# Fitting a nanobody to pyridoxamine 5-phosphate oxidase

The target was pyridoxamine 5-phosphate oxidase from Acetobacterium, possibly a single domain of it: MNEVISYLNECGVFFISTVDGAKPKVRPFGFVMDYEGKLCICTSNKKPFFSQIKSNPSVEICSSKGAKWMRLQGNAVVCTTPESQAKALAVMPMLSGMYSVGDGSFEIIAIEDGIADFNTMTGEHHQVTL

The starting binder was a nanobody (VHH) of 121 residues: QVQLQESGGGLVQAGGSLRLSCAASRSILSVADFNWYRQPPGMQRELVATITVKDITTYADSVKGRFTISRDRARNTVYLQMNSLKPEDTGVYYCNALKLDKDSLLTSDYWGQGTQVTVSS

Modelled complex:
Amino acid sequence: MNEVISYLNECGVFFISTVDGAKPKVRPFGFVMDYEGKLCICTSNKKPFFSQIKSNPSVEICSSKGAKWMRLQGNAVVCTTPESQAKALAVMPMLSGMYSVGDGSFEIIAIEDGIADFNTMTGEHHQVTL
Amino acid sequence: QVQLQESGGGLVQAGGSLRLSCAASRSILSVADFNWYRQPPGMQRELVATITVKDITTYADSVKGRFTISRDRARNTVYLQMNSLKPEDTGVYYCNALKLDKDSLLTSDYWGQGTQVTVSS
């Protein structure tokens, strides 16, 4: 787990794909944290991303830097509580300009059943299970 | 696109005061940390003061107790009050905003053009 979060932070940006009916959707993300041993991201429940994961939790994260890239496949599960919201705000205090604990729109999402594949351009590969 | 414009610089005698202003072209104060940097003649740009989205302030040791950073959210403006100025405070002062994108949660830097401060002995 620490390897995955460390790599996503090292890359600075990562991309999350979702399923929207029969169509793939993807967007950049800049927030990740370890919350109670789970890889968590955050979003607003007013965004299409949230509706998409509620309809189909299957997601994939891709990030790359230099000659190395990673793919993380898993299931997006809502884990919003006052505690998880407070943790996210502590990890990235700038979020408090837009979100607050209990504001009705701020959602914390865990990636469950995650399998991360790390690859290099020289063909090296290893897998991390979350 | 966010644009930052500094003003309020000038020539002042040692012991004097100046107030710098940094006006943002958009309402970003709720989603941006603001910094003042300065570049003394022939030297690298250095951090002077920071104000976070939650109004937490920090200062370089060399200016602590003399400079105060503040913001006016209604005017989309950040200020640097500089008191008890010294010749070593001479330099170009730059406003910097570290803005959080509300959709991706990525951060971006925005820089002003700078305003000259000259403190004579």

The site on the target included a helical stretch, P93 to M98, flanked by M92 and Y99. It also took in the strand residues P28, F29, C42, T43 and S44, and the loop residues G12, V13, G30, F31 and K47. Numbering runs sequentially along each chain, without an antibody scheme.

All structures and binding effects described here were computed, and none was measured. Each design was made from the best one so far, called the baseline, and compared with it. Every replacement was in the binder.

## The binder's CDR loops

The starting nanobody, which had no reliable placement on the target, served as the first baseline. With T107→A in CDR3, the design ranked lower. Alanine removed a hydroxyl and a methyl group, but neither version had a dependable pose, so no contact could account for the result.

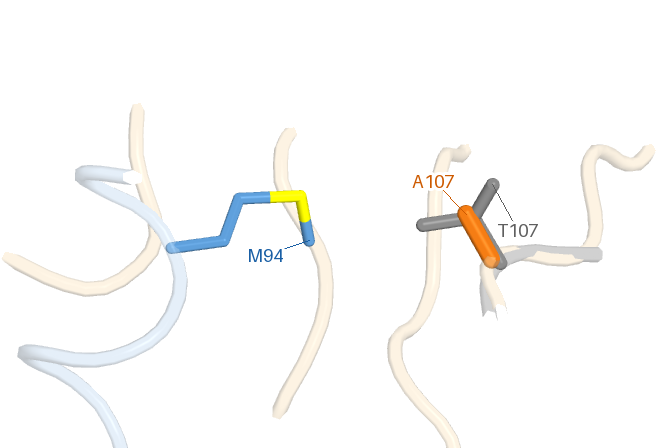
T107→A is shown with target M94, with the old side chain in gray, the new one in orange and the target in blue. The close-ups each come from a single predicted structure, whose polar contacts are dashed; the text follows the consensus of the predictions, so the two can differ.

D33→Y, in CDR1, ranked worse than the baseline. Trading a short acidic side chain for a large aromatic one left the binder's position uncertain.

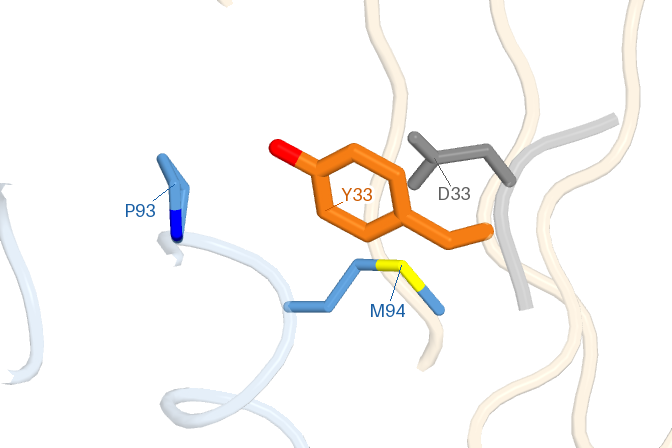
D33→Y is shown with target P93 and M94.

At the same position, D33→V ranked lower. Valine removed the charge without tyrosine's bulk, yet no convincing pose emerged. Aspartate stayed, though the reason for its advantage was unclear.

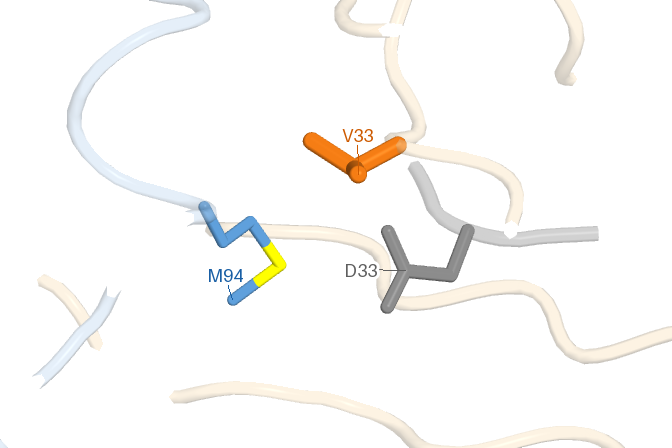
D33→V is shown with target M94.

A design combining S30→R and V31→I in CDR1 with L98→E and D103→E in CDR3 ranked worse. It added a positive and a negative charge and enlarged two other side chains. With the placement still unresolved and the replacements made together, none could be blamed individually.

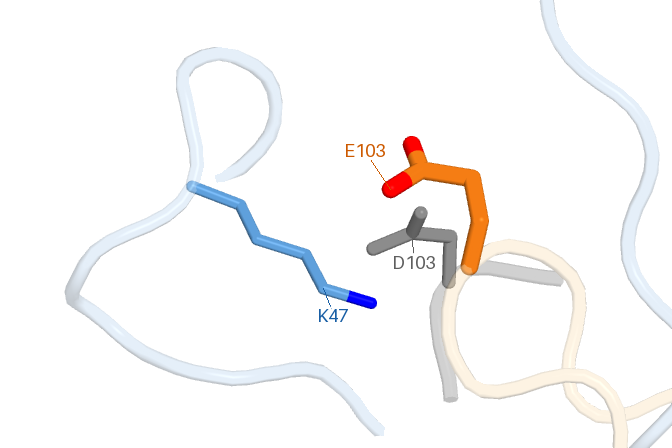
D103→E is shown with target K47.

The CDR3 replacement D103→N lowered the ranking. Asparagine kept roughly the shape of aspartate while dropping its charge, but there was no trustworthy interface in which to judge that loss.

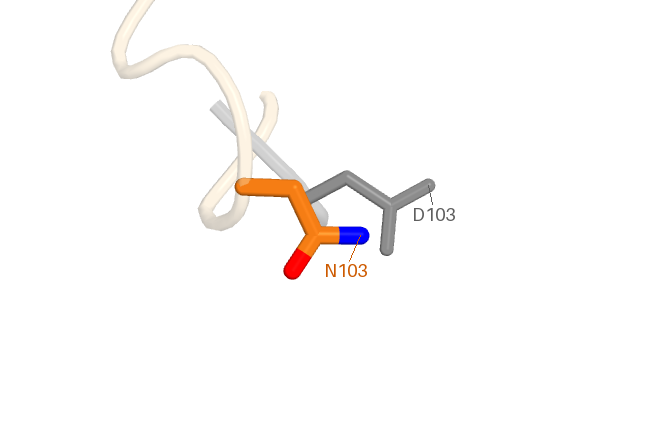
D103→N is shown with the old binder laid onto the new pose and no target residue close enough to draw.

One residue along, S104→Y ranked below the baseline. A small hydroxyl side chain became a bulky ring, and the binder still had no clear orientation on the target.

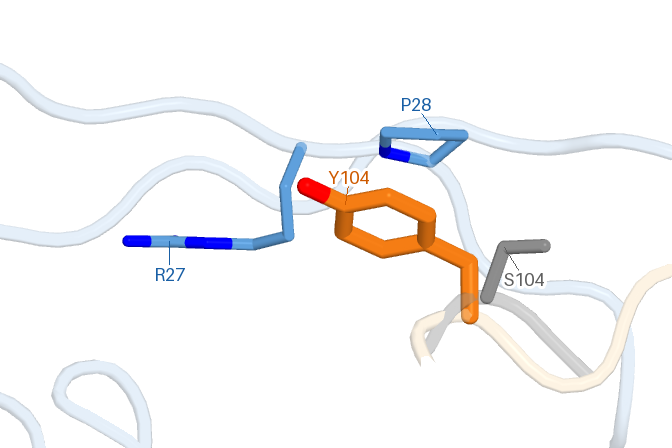
S104→Y is shown with target R27 and P28.

Together, V31→T and D33→M in CDR1, K54→N in CDR2 and L100→V in CDR3 ranked worse. They altered polarity, charge and size across all three loops without settling the pose, and their effects could not be separated.

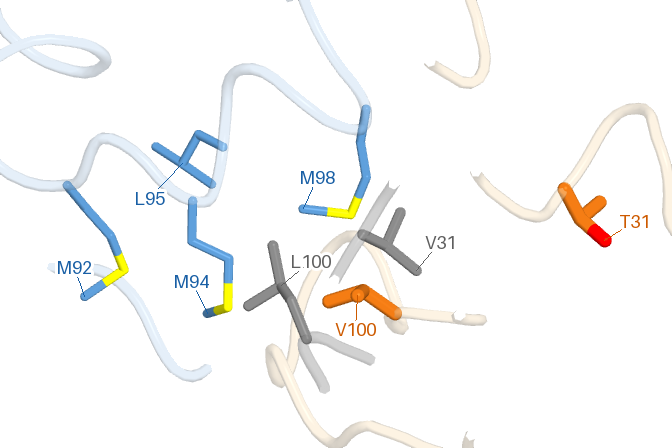
L100→V and V31→T are shown with target M92, M94, L95 and M98.

## The middle and base of CDR3

With L105→I, the design ranked lower. Isoleucine kept leucine's size and nonpolar character while moving the branch nearer the backbone. The placement remained too uncertain to interpret, and the starting sequence was still the baseline.

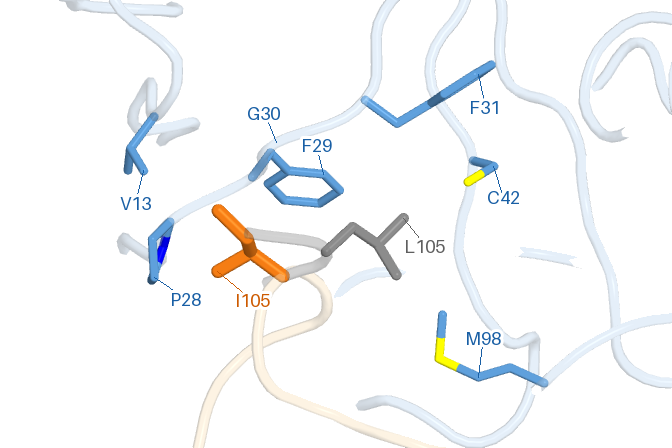
L105→I is shown with target V13, P28, F29, G30, F31, C42 and M98.

With L105→Y, the design ranked higher and became the baseline. The binder now had a well-defined pose. Its Y105 lay against target F29, F31, C42, T43, L95, M98 and Y99, and formed hydrogen bonds with target K47 and Y99.

This one residue thus reached both the strands and the helical stretch of the site. Tyrosine probably suited the position because it offered a broad ring to nonpolar neighbors and a hydroxyl to polar ones, a combination that leucine and isoleucine lacked.

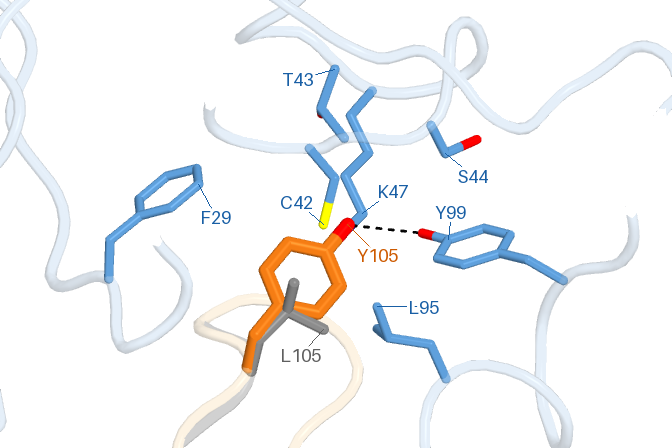
L105→Y is shown with target F29, C42, T43, S44, K47, L95 and Y99.

L98→K, at the base of CDR3, ranked better and was carried forward. Both the old and the new side chain rested against target M94. Lysine's long hydrocarbon stem may have preserved that packing while its charged tip faced water, but the unchanged contact did not explain the gain.

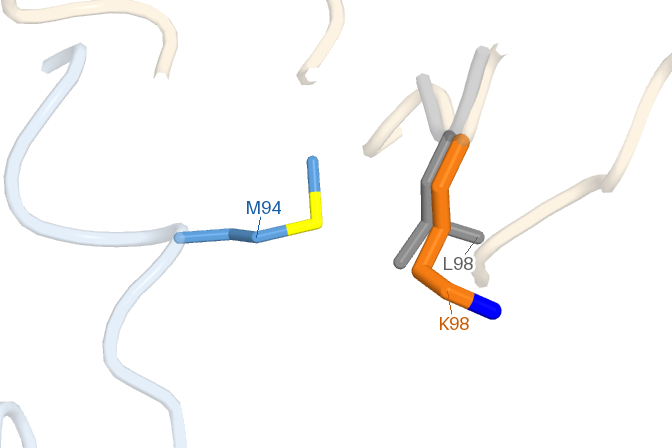
L98→K is shown with target M94.

Combining K54→R in CDR2 with S104→K, Y105→R and L106→F in CDR3 gave a design that ranked far worse. In the baseline, binder K54 had touched target S96, while binder S104 had met target P28 and made a backbone-to-backbone hydrogen bond with target G30. Binder Y105 had supplied its packing and hydrogen bonds, and binder L106 had covered target V13, F29 and G30.

The variant could no longer be placed reliably. Adding positive charges near a largely nonpolar surface and target K47, while removing the tyrosine, was a plausible cause, although no replacement was tested alone. None was kept.

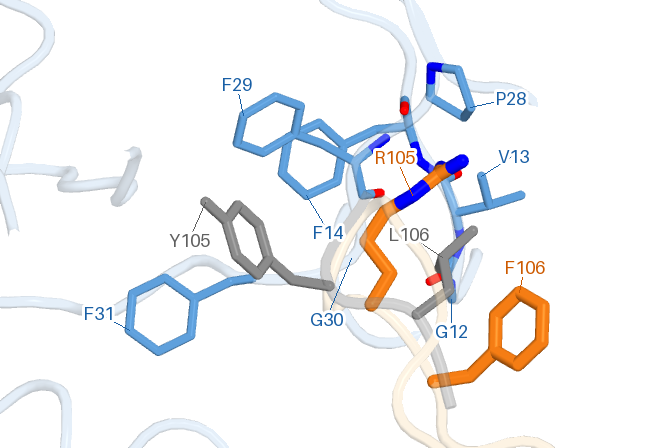
Y105→R and L106→F are laid onto the earlier design's pose, with target G12, V13, F14, P28, F29, G30 and F31.

## Around target M94

In CDR1, A32→T raised the ranking and joined the baseline. Alanine had made no consistent contact with the target, whereas threonine just grazed target M94. The larger side chain may have filled a little space at the edge of the interface or steadied the loop, but so light a touch was weak evidence.

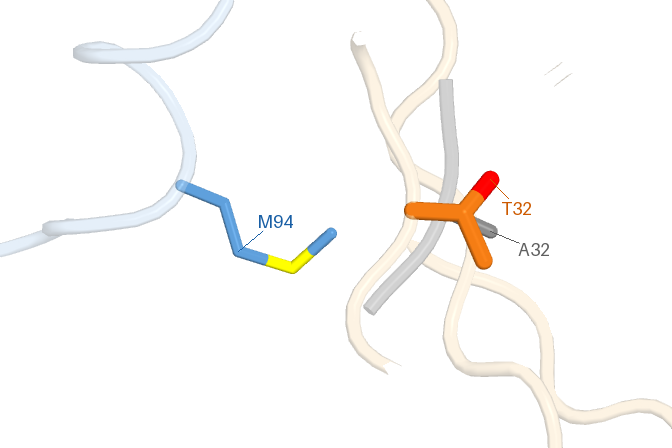
A32→T is shown with target M94.

K99→L, in CDR3, ranked about level with the baseline. Lysine and leucine each made only glancing contact with target M94, which suggested that the position was too peripheral for a nonpolar side chain to add much. The binder kept K99.

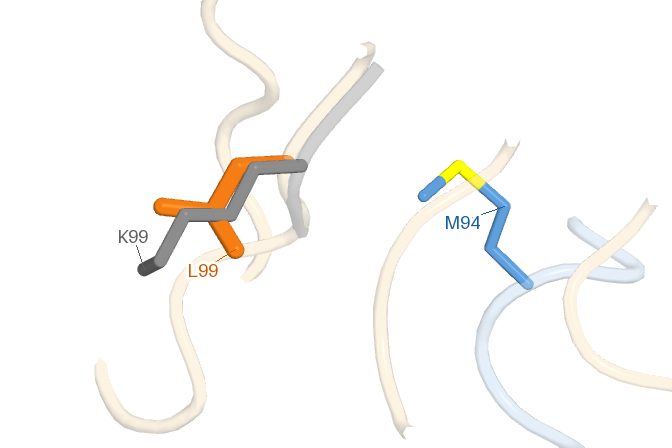
K99→L is shown with target M94.

A design carrying L100→M, D103→E, T107→I and D109→E, all in CDR3, ranked higher and became the baseline. Binder L100 had contacted target M92, M94, L95 and M98, and the more flexible methionine kept all but M92. At binder position 107, threonine's faint contact with target M94 became fuller packing by isoleucine, a natural nonpolar partner for methionine.

Binder D103 had formed a salt bridge with target K47, whereas E103 engaged that residue through a backbone hydrogen bond. Neither acid at binder position 109 had a lasting contact. Elsewhere, binder V31 came to lie against target M94, G97 and M98, and binder K98 lost its contact with M94.

The loops seemed to have resettled around the target's helix, perhaps gaining enough nonpolar packing to offset the lost salt bridge. The credit belonged to the whole set. D103→E had also appeared in a lower-ranking combination, and its own effect remained unknown.

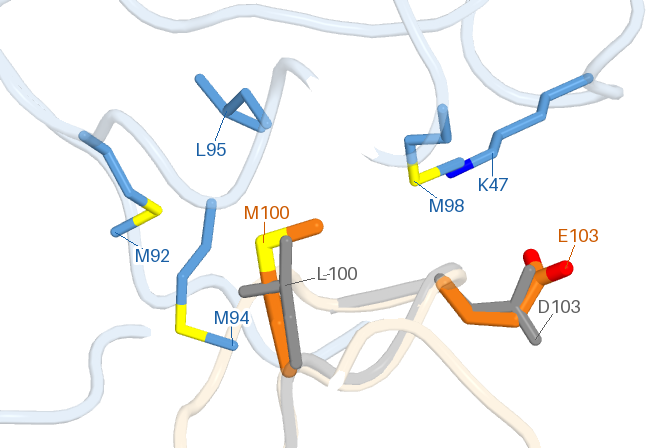
L100→M and D103→E are shown with target K47, M92, M94, L95 and M98.

## Around target F29

L106→E, in CDR3, ranked far lower and was not kept. Leucine had sat against target V13, F29 and G30, and with glutamate the binder had no dependable pose at all. Those target residues offered no positive charge to compensate a carboxylate stripped of water, which likely made the acid a poor fit.

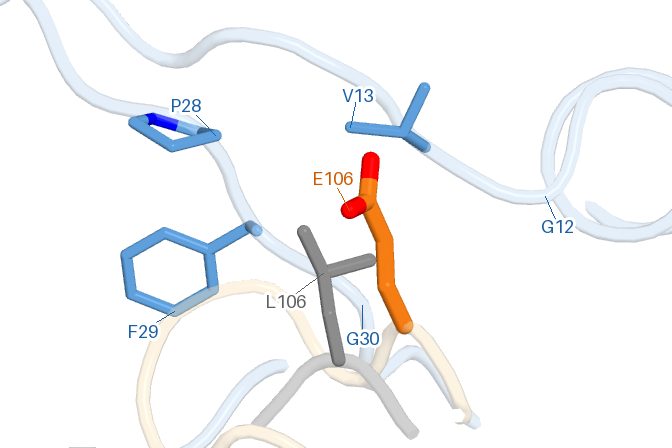
L106→E is laid onto the earlier design's pose, with target G12, V13, P28, F29 and G30.

Y105→L, which restored the starting residue, ranked far worse and left the baseline unchanged. Tyrosine had contacted target F29, F31, C42, T43, L95 and Y99, with hydrogen bonds to K47 and Y99. Leucine reached only target L95 and M98, losing both the strand contacts and the hydrogen bonds. The other accumulated replacements therefore could not stand in for the tyrosine, although this design did not separate the value of its ring from that of its hydroxyl.

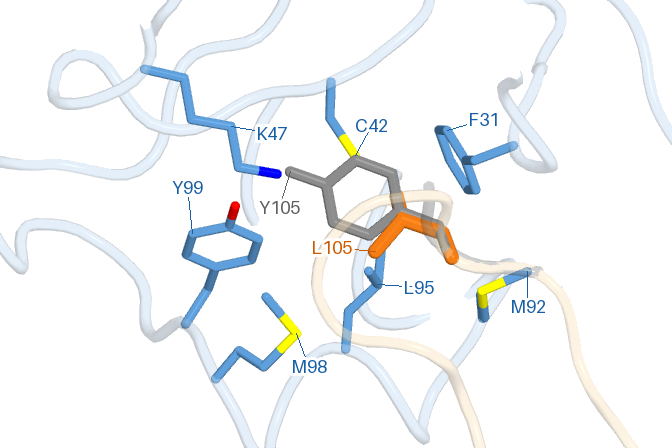
Y105→L is shown with target F31, C42, K47, M92, L95, M98 and Y99.

## The whole interface

The best design carried A32→T, L98→K, L100→M, D103→E, L105→Y, T107→I and D109→E. It ranked far higher than the start, and its interface was predicted with confidence.

Its sequence was: QVQLQESGGGLVQAGGSLRLSCAASRSILSVTDFNWYRQPPGMQRELVATITVKDITTYADSVKGRFTISRDRARNTVYLQMNSLKPEDTGVYYCNAKKMDKESYLISEYWGQGTQVTVSS

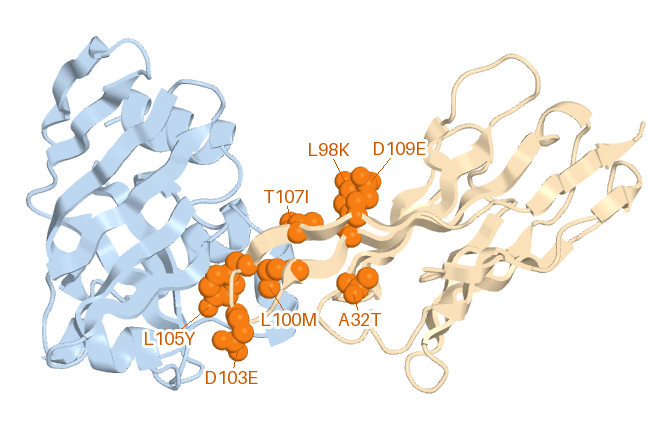
The whole final complex is shown with the target in pale blue, the binder in pale orange and the side chains that differ from the start as orange spheres.

The predictions favored an interface carried mainly by CDR3. The clearest preference was for tyrosine at binder position 105, with its ring between the target's strands and helix and with hydrogen bonds to target K47 and Y99. Beside it, they favored nonpolar L106 over target V13, F29 and G30. The small binder residue S104 supplied a backbone link to target G30, and both designs that enlarged it ranked lower, though one carried other replacements.

Around target M94, L95 and M98, the favored design placed nonpolar side chains at binder positions 31, 100 and 107, with binder D33 also against M94. Binder V53 and K54 met target G97 and S96, respectively, and binder K102 and E103 made backbone hydrogen bonds to target K47. These roles rested mostly on modelled contacts and grouped replacements, so they were less certain.

For predicted binding, the things to avoid were leucine or isoleucine in place of the binder's Y105, an acid at position 106 and, more tentatively, added positive charge at positions 104 and 105.